The target is an ArsR family transcriptional regulator from Candidatus Bathyarchaeota.

Target sequence: MVRISKNQKKILEILNIKPDMTTKEIAEMVFGKLIEYKTKEYSSIHRSLISLERQGLLKRVQVKLIWQLKKTVRTN

Starting minibinder: SEMVRRMIDFVNMQLAMLMEQLIALQNQIGDYGGYEKSEAFDPNDLPPGATGEGVSPAERRRIKRRIRIINRELDIYIAILRFLERLLAALA

Modelled complex:
């Protein structure tokens, strides 16, 4: 099983609650504060999202550049 | 205020796209602007080959120039976003 980073765990938890979020929205929930685009926090979350996409756990929704858990990952 | 909200949505989309381009370029040359030293850094999040190995000095210079251009565009769109958000608040 592939190891999930600390940020990746938080991202999956957040998307389980609200499955359609932008990178900025996700970053703000992870860090609990406003996150500007040109910050290390934003970049960290974006890299974690791309890593999860490479692992097949997320997909990018083309309409708004939002992230969604793939249906095979979601649980009730 | 509906038009202002649509402008904000467009600008946020542009900013997200520019950030994606910036991060991809940083990965190509292995230059993360100090991010690798921060608490937020996780090496498991890096794509394979994001080290900058095999990048010629000429290509590295071209990529750094593109990074500078994107940073300038980010600053412009961020300023626009801040203005639009203040305008929306004033119209609410």
């Amino acid at each position: 099983m592939v190891r999930i980073s600390k940020n990746q765990k938080k991202i999956l938890e957040i998307l389980n609650i609200k499955p359609d979020m932008t990178t900025k929205e996700i970053a703000e929930m992870v860090f609990g504060k406003l996150i500007e685009y040109k910050t290390k926090e934003y970049s960290s979350i974006h890299r974690s999202l791309i890593s999860l996409e490479r692992q097949g756990l997320l997909k990018r929704v083309q309409v708004k550049l939002i992230w969604q858990l793939k249906k095979t990952v979601r649980t009730n | 205020s509906e038009m202002v909200r649509r402008m904000i949505d467009f600008v946020n989309m542009q900013l997200a796209m520019l950030m994606e381009q910036l991060i991809a370029l940083q990965n190509q040359i292995g230059d993360y602007g100090g991010y690798e030293k921060s608490e937020a850094f996780d090496p498991n999040d890096l794509p394979p080959g994001a080290t900058g190995e095999g990048v010629s000095p000429a290509e590295r210079r071209r990529i750094k120039r593109r990074i500078r251009i994107i940073n300038r565009e980010l600053d412009i769109y961020i300023a626009i976003l801040r203005f639009l958000e203040r305008l929306l608040a004033a119209l609410a």

All structures and outcomes here were computed, and none was tested experimentally.

## Design 1: L15N, G33V, N71E

Binder Leu15 lay against target Tyr37, Gly33 had no steady partner, and Asn71 grazed target Lys38. Predicted binding by this variant trailed far behind that of the parent, the best design so far. No reliable pose emerged, and no single substitution could be blamed.

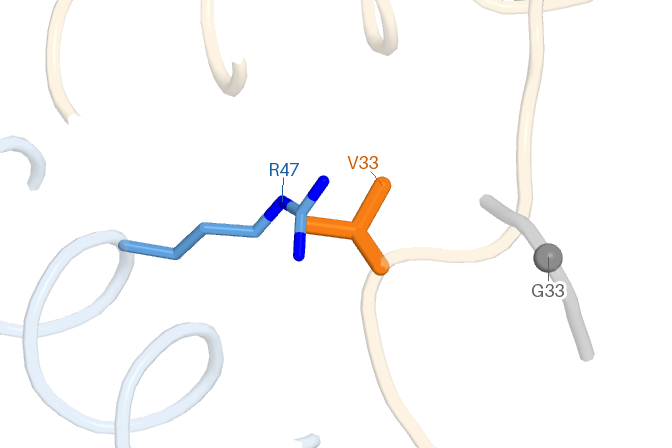
G33V overlaid on the parent's pose near target Arg47, with the old side chain gray, the new orange and the target blue. In every panel, a dashed line is a polar contact in that particular model; the discussion ignores those that don't recur across predictions.

## Design 2: L15A

This time the binder's Leu15, resting on target Tyr37, was changed alone. The modelled association was about as strong as the parent's. Alanine still reached Tyr37, which gained contacts from binder Asn12 and Ile78, perhaps offsetting the lost bulk. The parent stayed.

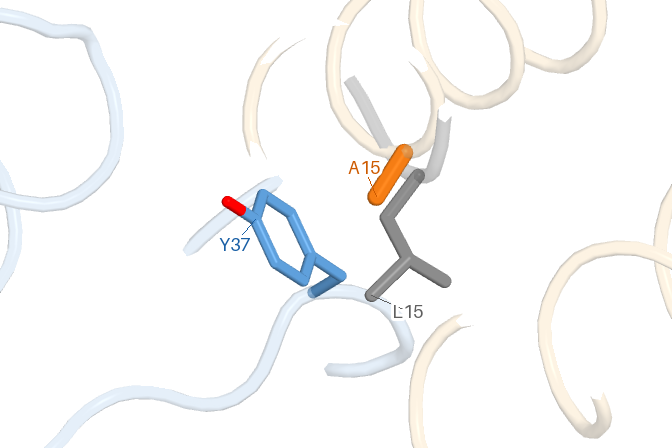
L15A beside target Tyr37.

## Design 3: L15F, E20L, D45T

Binder Leu15 touched target Tyr37, Glu20 met target His46 and paired with Arg60, and Asp45 hydrogen-bonded to target Gln8 and Ser48 beside Arg47. Predicted binding was much lower. Losing the Arg60 salt bridge may have contributed, but without a credible pose the cause remained open.

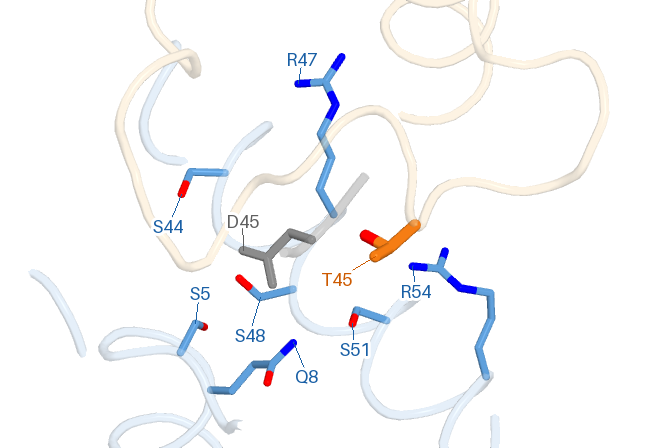
D45T overlaid on the parent's pose near target Gln8, Arg47 and Ser48.

## Design 4: A16D

Ala16, in the binder's first helix, only brushed target Tyr37 and Tyr42. Computed binding fell short of the parent's. Aspartate hydrogen-bonded to target Thr23 and Tyr42, but binder Met19, Glu20 and Ile23 lost contact with target Lys38, His46 and Ser43, respectively. Satisfying the short carboxylate may have unsettled the helix's fit.

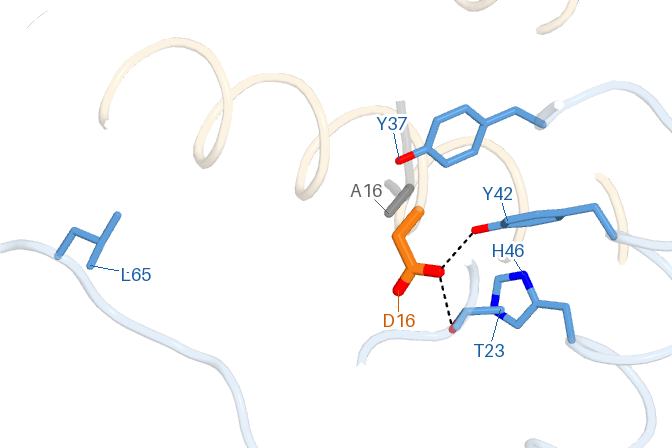
A16D near target Thr23, Tyr37 and Tyr42.

## Design 5: L74G

Leu74, in the binder's second helix, lay against target Lys38. The variant's predicted hold was far weaker than the parent's. Glycine scarcely reached Lys38, and new loop contacts with target Ser43, Arg47 and Arg54 did not compensate. Leucine probably supported both its own helix and the lysine's aliphatic stem.

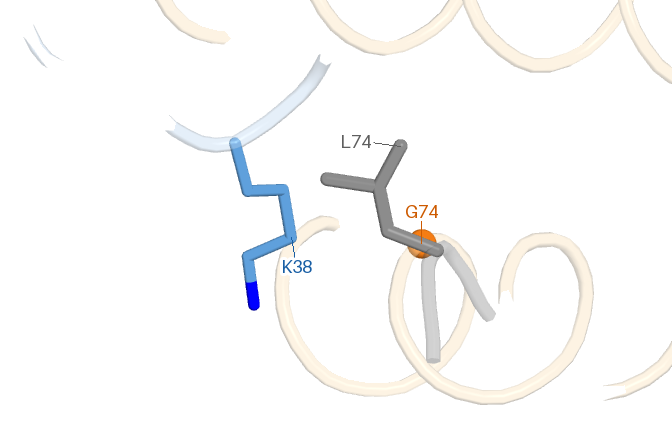
L74G beside target Lys38.

## Design 6: N12F

Binder Asn12, in the first helix, hydrogen-bonded to target Tyr37. For N12F, predicted binding dropped sharply, and the binder could not be placed with confidence. A phenylalanine side chain cannot make that hydrogen bond, which may explain the loss.

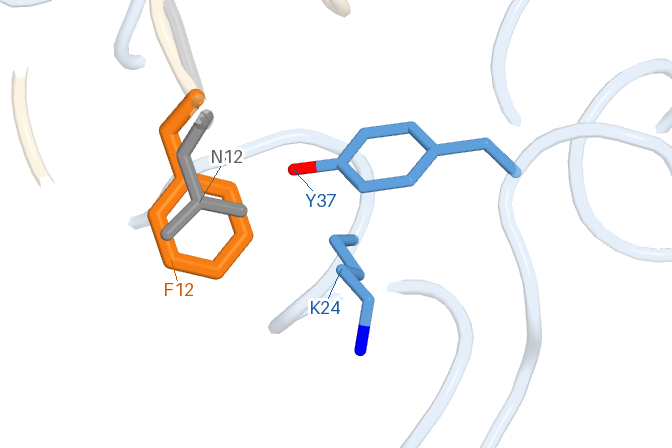
N12F overlaid on the parent's pose near target Lys24 and Tyr37.

## Design 7: Y35H

Tyr35, in the binder's loop, lay across target Lys40, Ser44 and Arg47. Modelled binding resembled the parent's. Histidine kept only Lys40, but binder Phe41 reached target Arg47, and Asp45 and Pro47 engaged target Arg54. The loop apparently made up the difference, and the parent was retained.

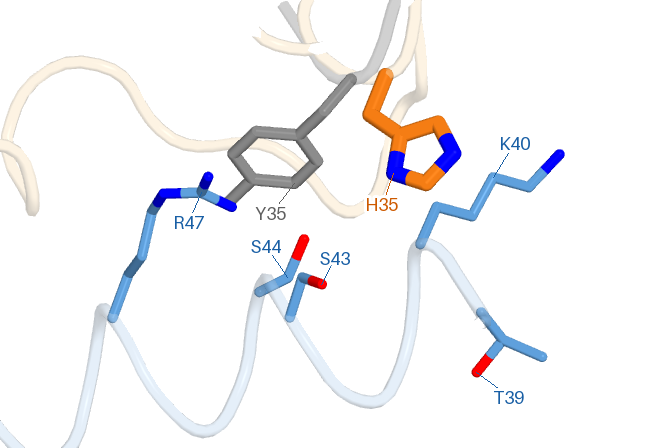
Y35H near target Lys40, Ser44 and Arg47.

## Design 8: M19I, D45E, P47D

Binder Met19 nestled among target Tyr37, Lys38 and Tyr42. Asp45 engaged target Gln8, Arg47 and Ser48, while Pro47 grazed target Arg54. The predicted interaction was much weaker than in the parent, with no dependable pose. Branched isoleucine may have fitted poorly where flexible methionine sat, though the loop changes could equally have been responsible.

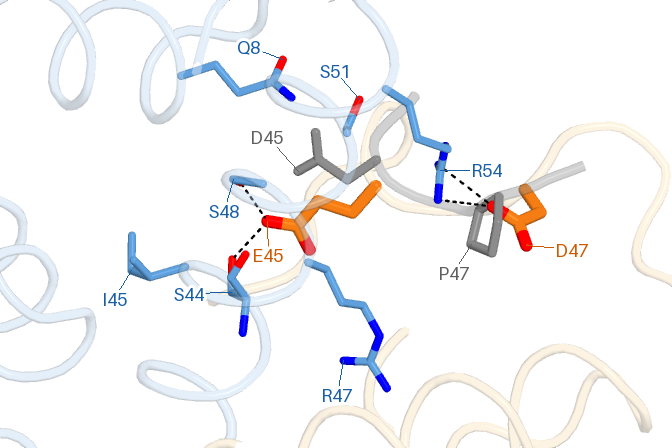
D45E and P47D near target Gln8, Arg47, Ser48 and Arg54.

## Design 9: M19F, I23M, N71M

Binder Met19 contacted target Tyr37, Lys38 and Tyr42, Ile23 sat against target Ser43, His46 and Arg47, and Asn71 skimmed target Lys38. Computed binding was far lower, and the pose was uncertain. Reshaping adjacent turns of the first helix may have spoiled its fit, but the effects could not be separated.

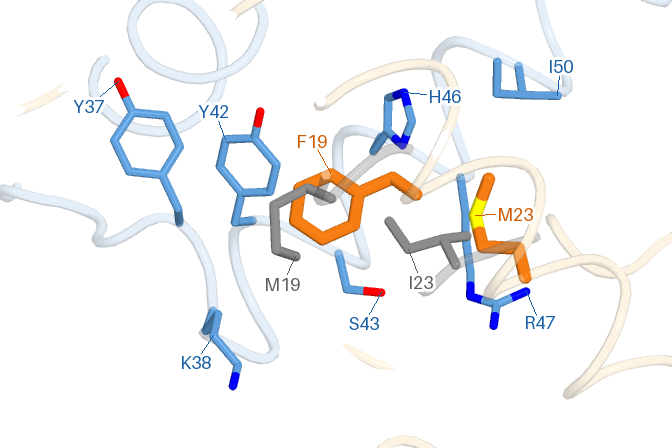
M19F and I23M near target Tyr37, Tyr42, His46 and Arg47.

## Design 10: N12H

Binder Asn12, hydrogen-bonded to target Tyr37, was again changed alone. Predicted binding surpassed the parent's. Histidine kept the hydrogen bond and also rested against target Tyr37 and Lys24. Set beside phenylalanine, this suggested that a ring helped here provided it could also hydrogen-bond. This design became the parent.

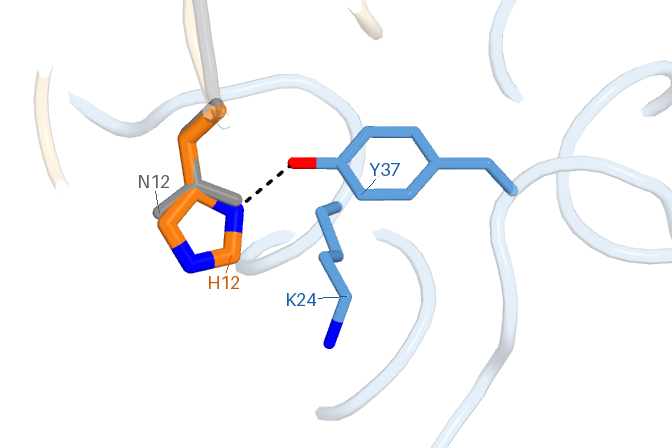
N12H beside target Lys24 and Tyr37.

## Design 11: N27D

Asn27, in the binder's first helix, hydrogen-bonded to target Arg47. The variant's modelled grip was stronger than the parent's. Aspartate formed a salt bridge with Arg47, adding charge with little change of shape, which probably outweighed a lost hydrogen bond between binder Tyr35 and target Ser44. N27D was carried forward alongside N12H.

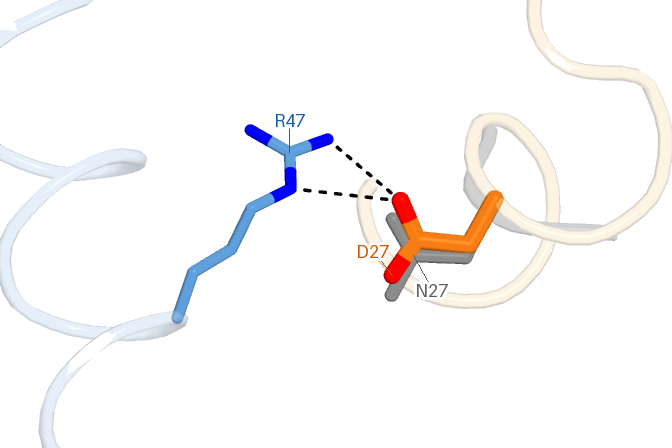
N27D beside target Arg47.

## Design 12: A16E

Binder Ala16 still made only glancing contact with target Tyr37 and Tyr42. For A16E, predicted binding held steady, so the parent stayed. Glutamate lay against Tyr37 without the losses seen with aspartate. Its extra length may have accommodated the charge more easily, although the two were tried in different parents.

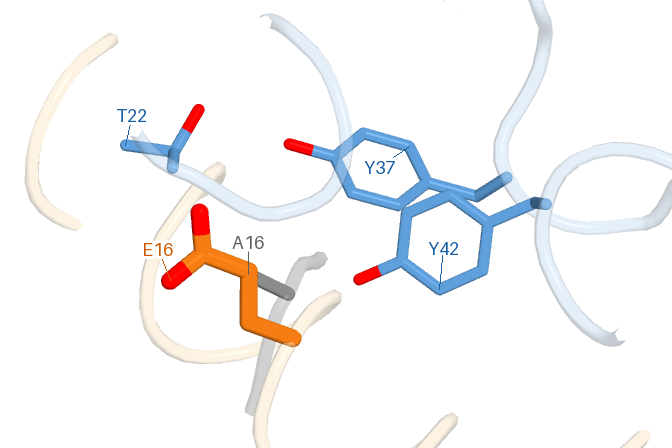
A16E near target Thr22, Tyr37 and Tyr42.

## Design 13: S38E, A40F, D45T

In the binder's loop, Ser38 touched target Lys40, Ala40 made a backbone hydrogen bond to target Ser44, and Asp45 engaged target Gln8, Arg47 and Ser48. Computed binding exceeded the parent's, and all three substitutions were kept.

Glu38 had no steady partner, but Phe40 settled against target Phe31, Lys40 and Glu41. Thr45 lay along target Arg47, Ser48 and Ser51, with a backbone hydrogen bond to Arg54. Binder Asn71 gained a hydrogen bond to target Lys38, while Gln26 lost its bond to target Arg47. Broader loop packing was a plausible cause, though no substitution could be credited alone. D45T had also appeared in design 3, so its effect evidently had to be judged in context.

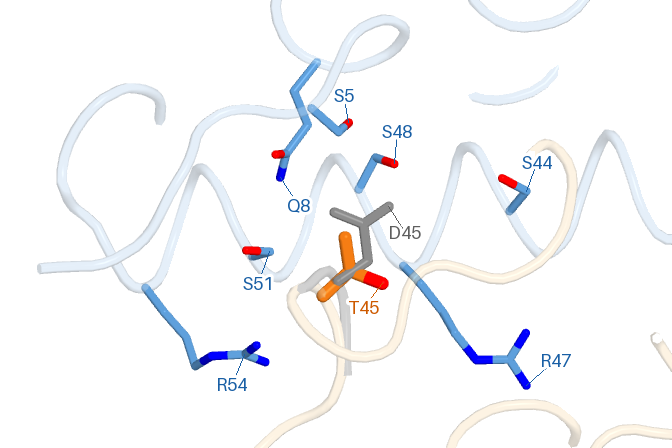
D45T near target Arg47, Ser48, Ser51 and Arg54.

## Design 14: E20Y, P47W, L74F

Binder Glu20 touched target His46 and paired with Arg60, Pro47 brushed target Arg54, and Leu74 flanked target Lys38. The predicted association was weaker than the parent's.

Tyr20 rested on His46 and Arg60 without the salt bridge, Trp47 still only grazed Arg54, and Phe74 met target Tyr37 and Lys38. Binder Asp75 and Ile78 lost Lys38, and Ile23 lost target Arg47. New contacts with target Tyr42 and Leu65 apparently could not offset the lost charge pairs and packing.

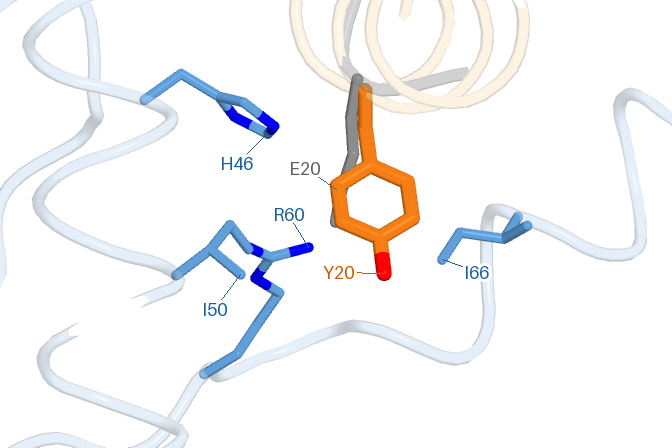
E20Y near target His46 and Arg60, with the parent overlaid on the new pose.

## Design 15: E2N, Y32N, N71H

Binder Glu2 had no steady partner, Tyr32 leaned on target Arg47, and Asn71 hydrogen-bonded to target Lys38. Modelled binding was essentially unchanged, and the parent stayed. Asn2 remained unengaged and Asn32 hardly reached Arg47, while His71 kept the bond to Lys38 and added packing. A loss and a gain may have cancelled, or neither mattered much.

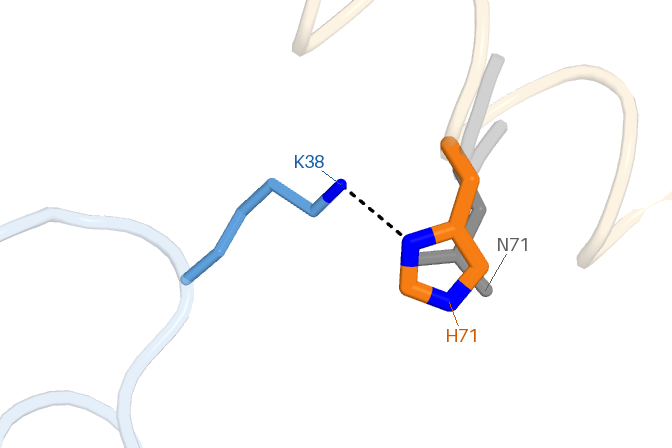
N71H beside target Lys38.

## Design 16: Q26E

Gln26, in the binder's first helix, by now only skimmed target Arg47. Predicted binding roughly matched the parent's, and the substitution was not kept. Glutamate formed a salt bridge with Arg47, and binder Asn44 gained a hydrogen bond to target Arg3. With binder Asp27 already paired to Arg47, another carboxylate probably had little to add.

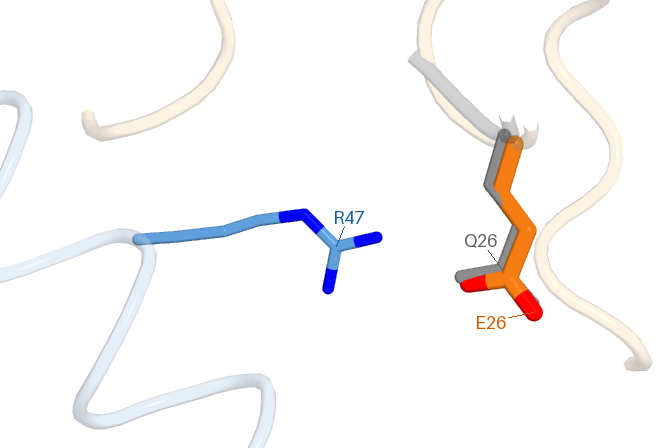
Q26E beside target Arg47.

## The final design and what the target favors

The best overall was design 13, carrying N12H, N27D, S38E, A40F and D45T. Its predicted binding was far better than the starting design's, and its interface was modelled with confidence.

Final sequence: SEMVRRMIDFVHMQLAMLMEQLIALQDQIGDYGGYEKEEFFDPNTLPPGATGEGVSPAERRRIKRRIRIINRELDIYIAILRFLERLLAALA

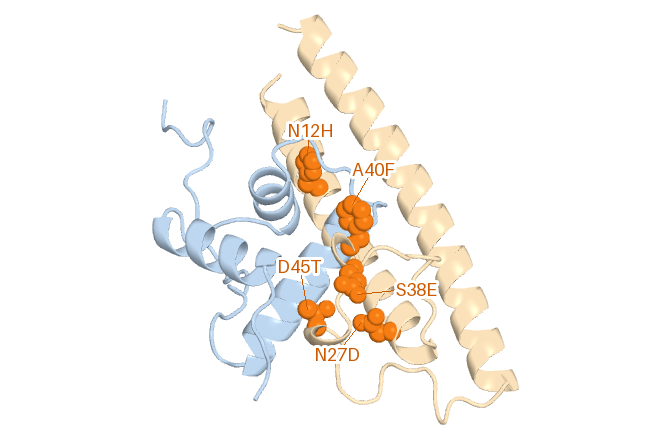
The final complex, with the target pale blue, the binder pale orange and side chains that differ from the start as orange spheres.

Along the binder's first helix, the predictions favored histidine at 12, able both to hydrogen-bond and to pack with target Tyr37, and aspartate at 27 opposite target Arg47. Between them, hydrophobic Met19 and Ile23 covered the target surface from Tyr37 to Arg47, and acidic Glu20 paired with target Arg60. Every design altering these three fared worse, though always with other substitutions present.

In the second helix, binder Leu74, Asp75 and Ile78 gave target Lys38 nonpolar support and a countercharge, with Asn71 adding a hydrogen bond. In the loop, the predictions favored aromatic Phe40 against target Phe31 and small, polar Thr45 beside target Ser48, tested together with Glu38. Binder positions 15 and 35 tolerated alanine and histidine, respectively.

The predictions argued against phenylalanine at 12, aspartate at 16 and glycine at 74, and showed no benefit from a further acid aimed at target Arg47.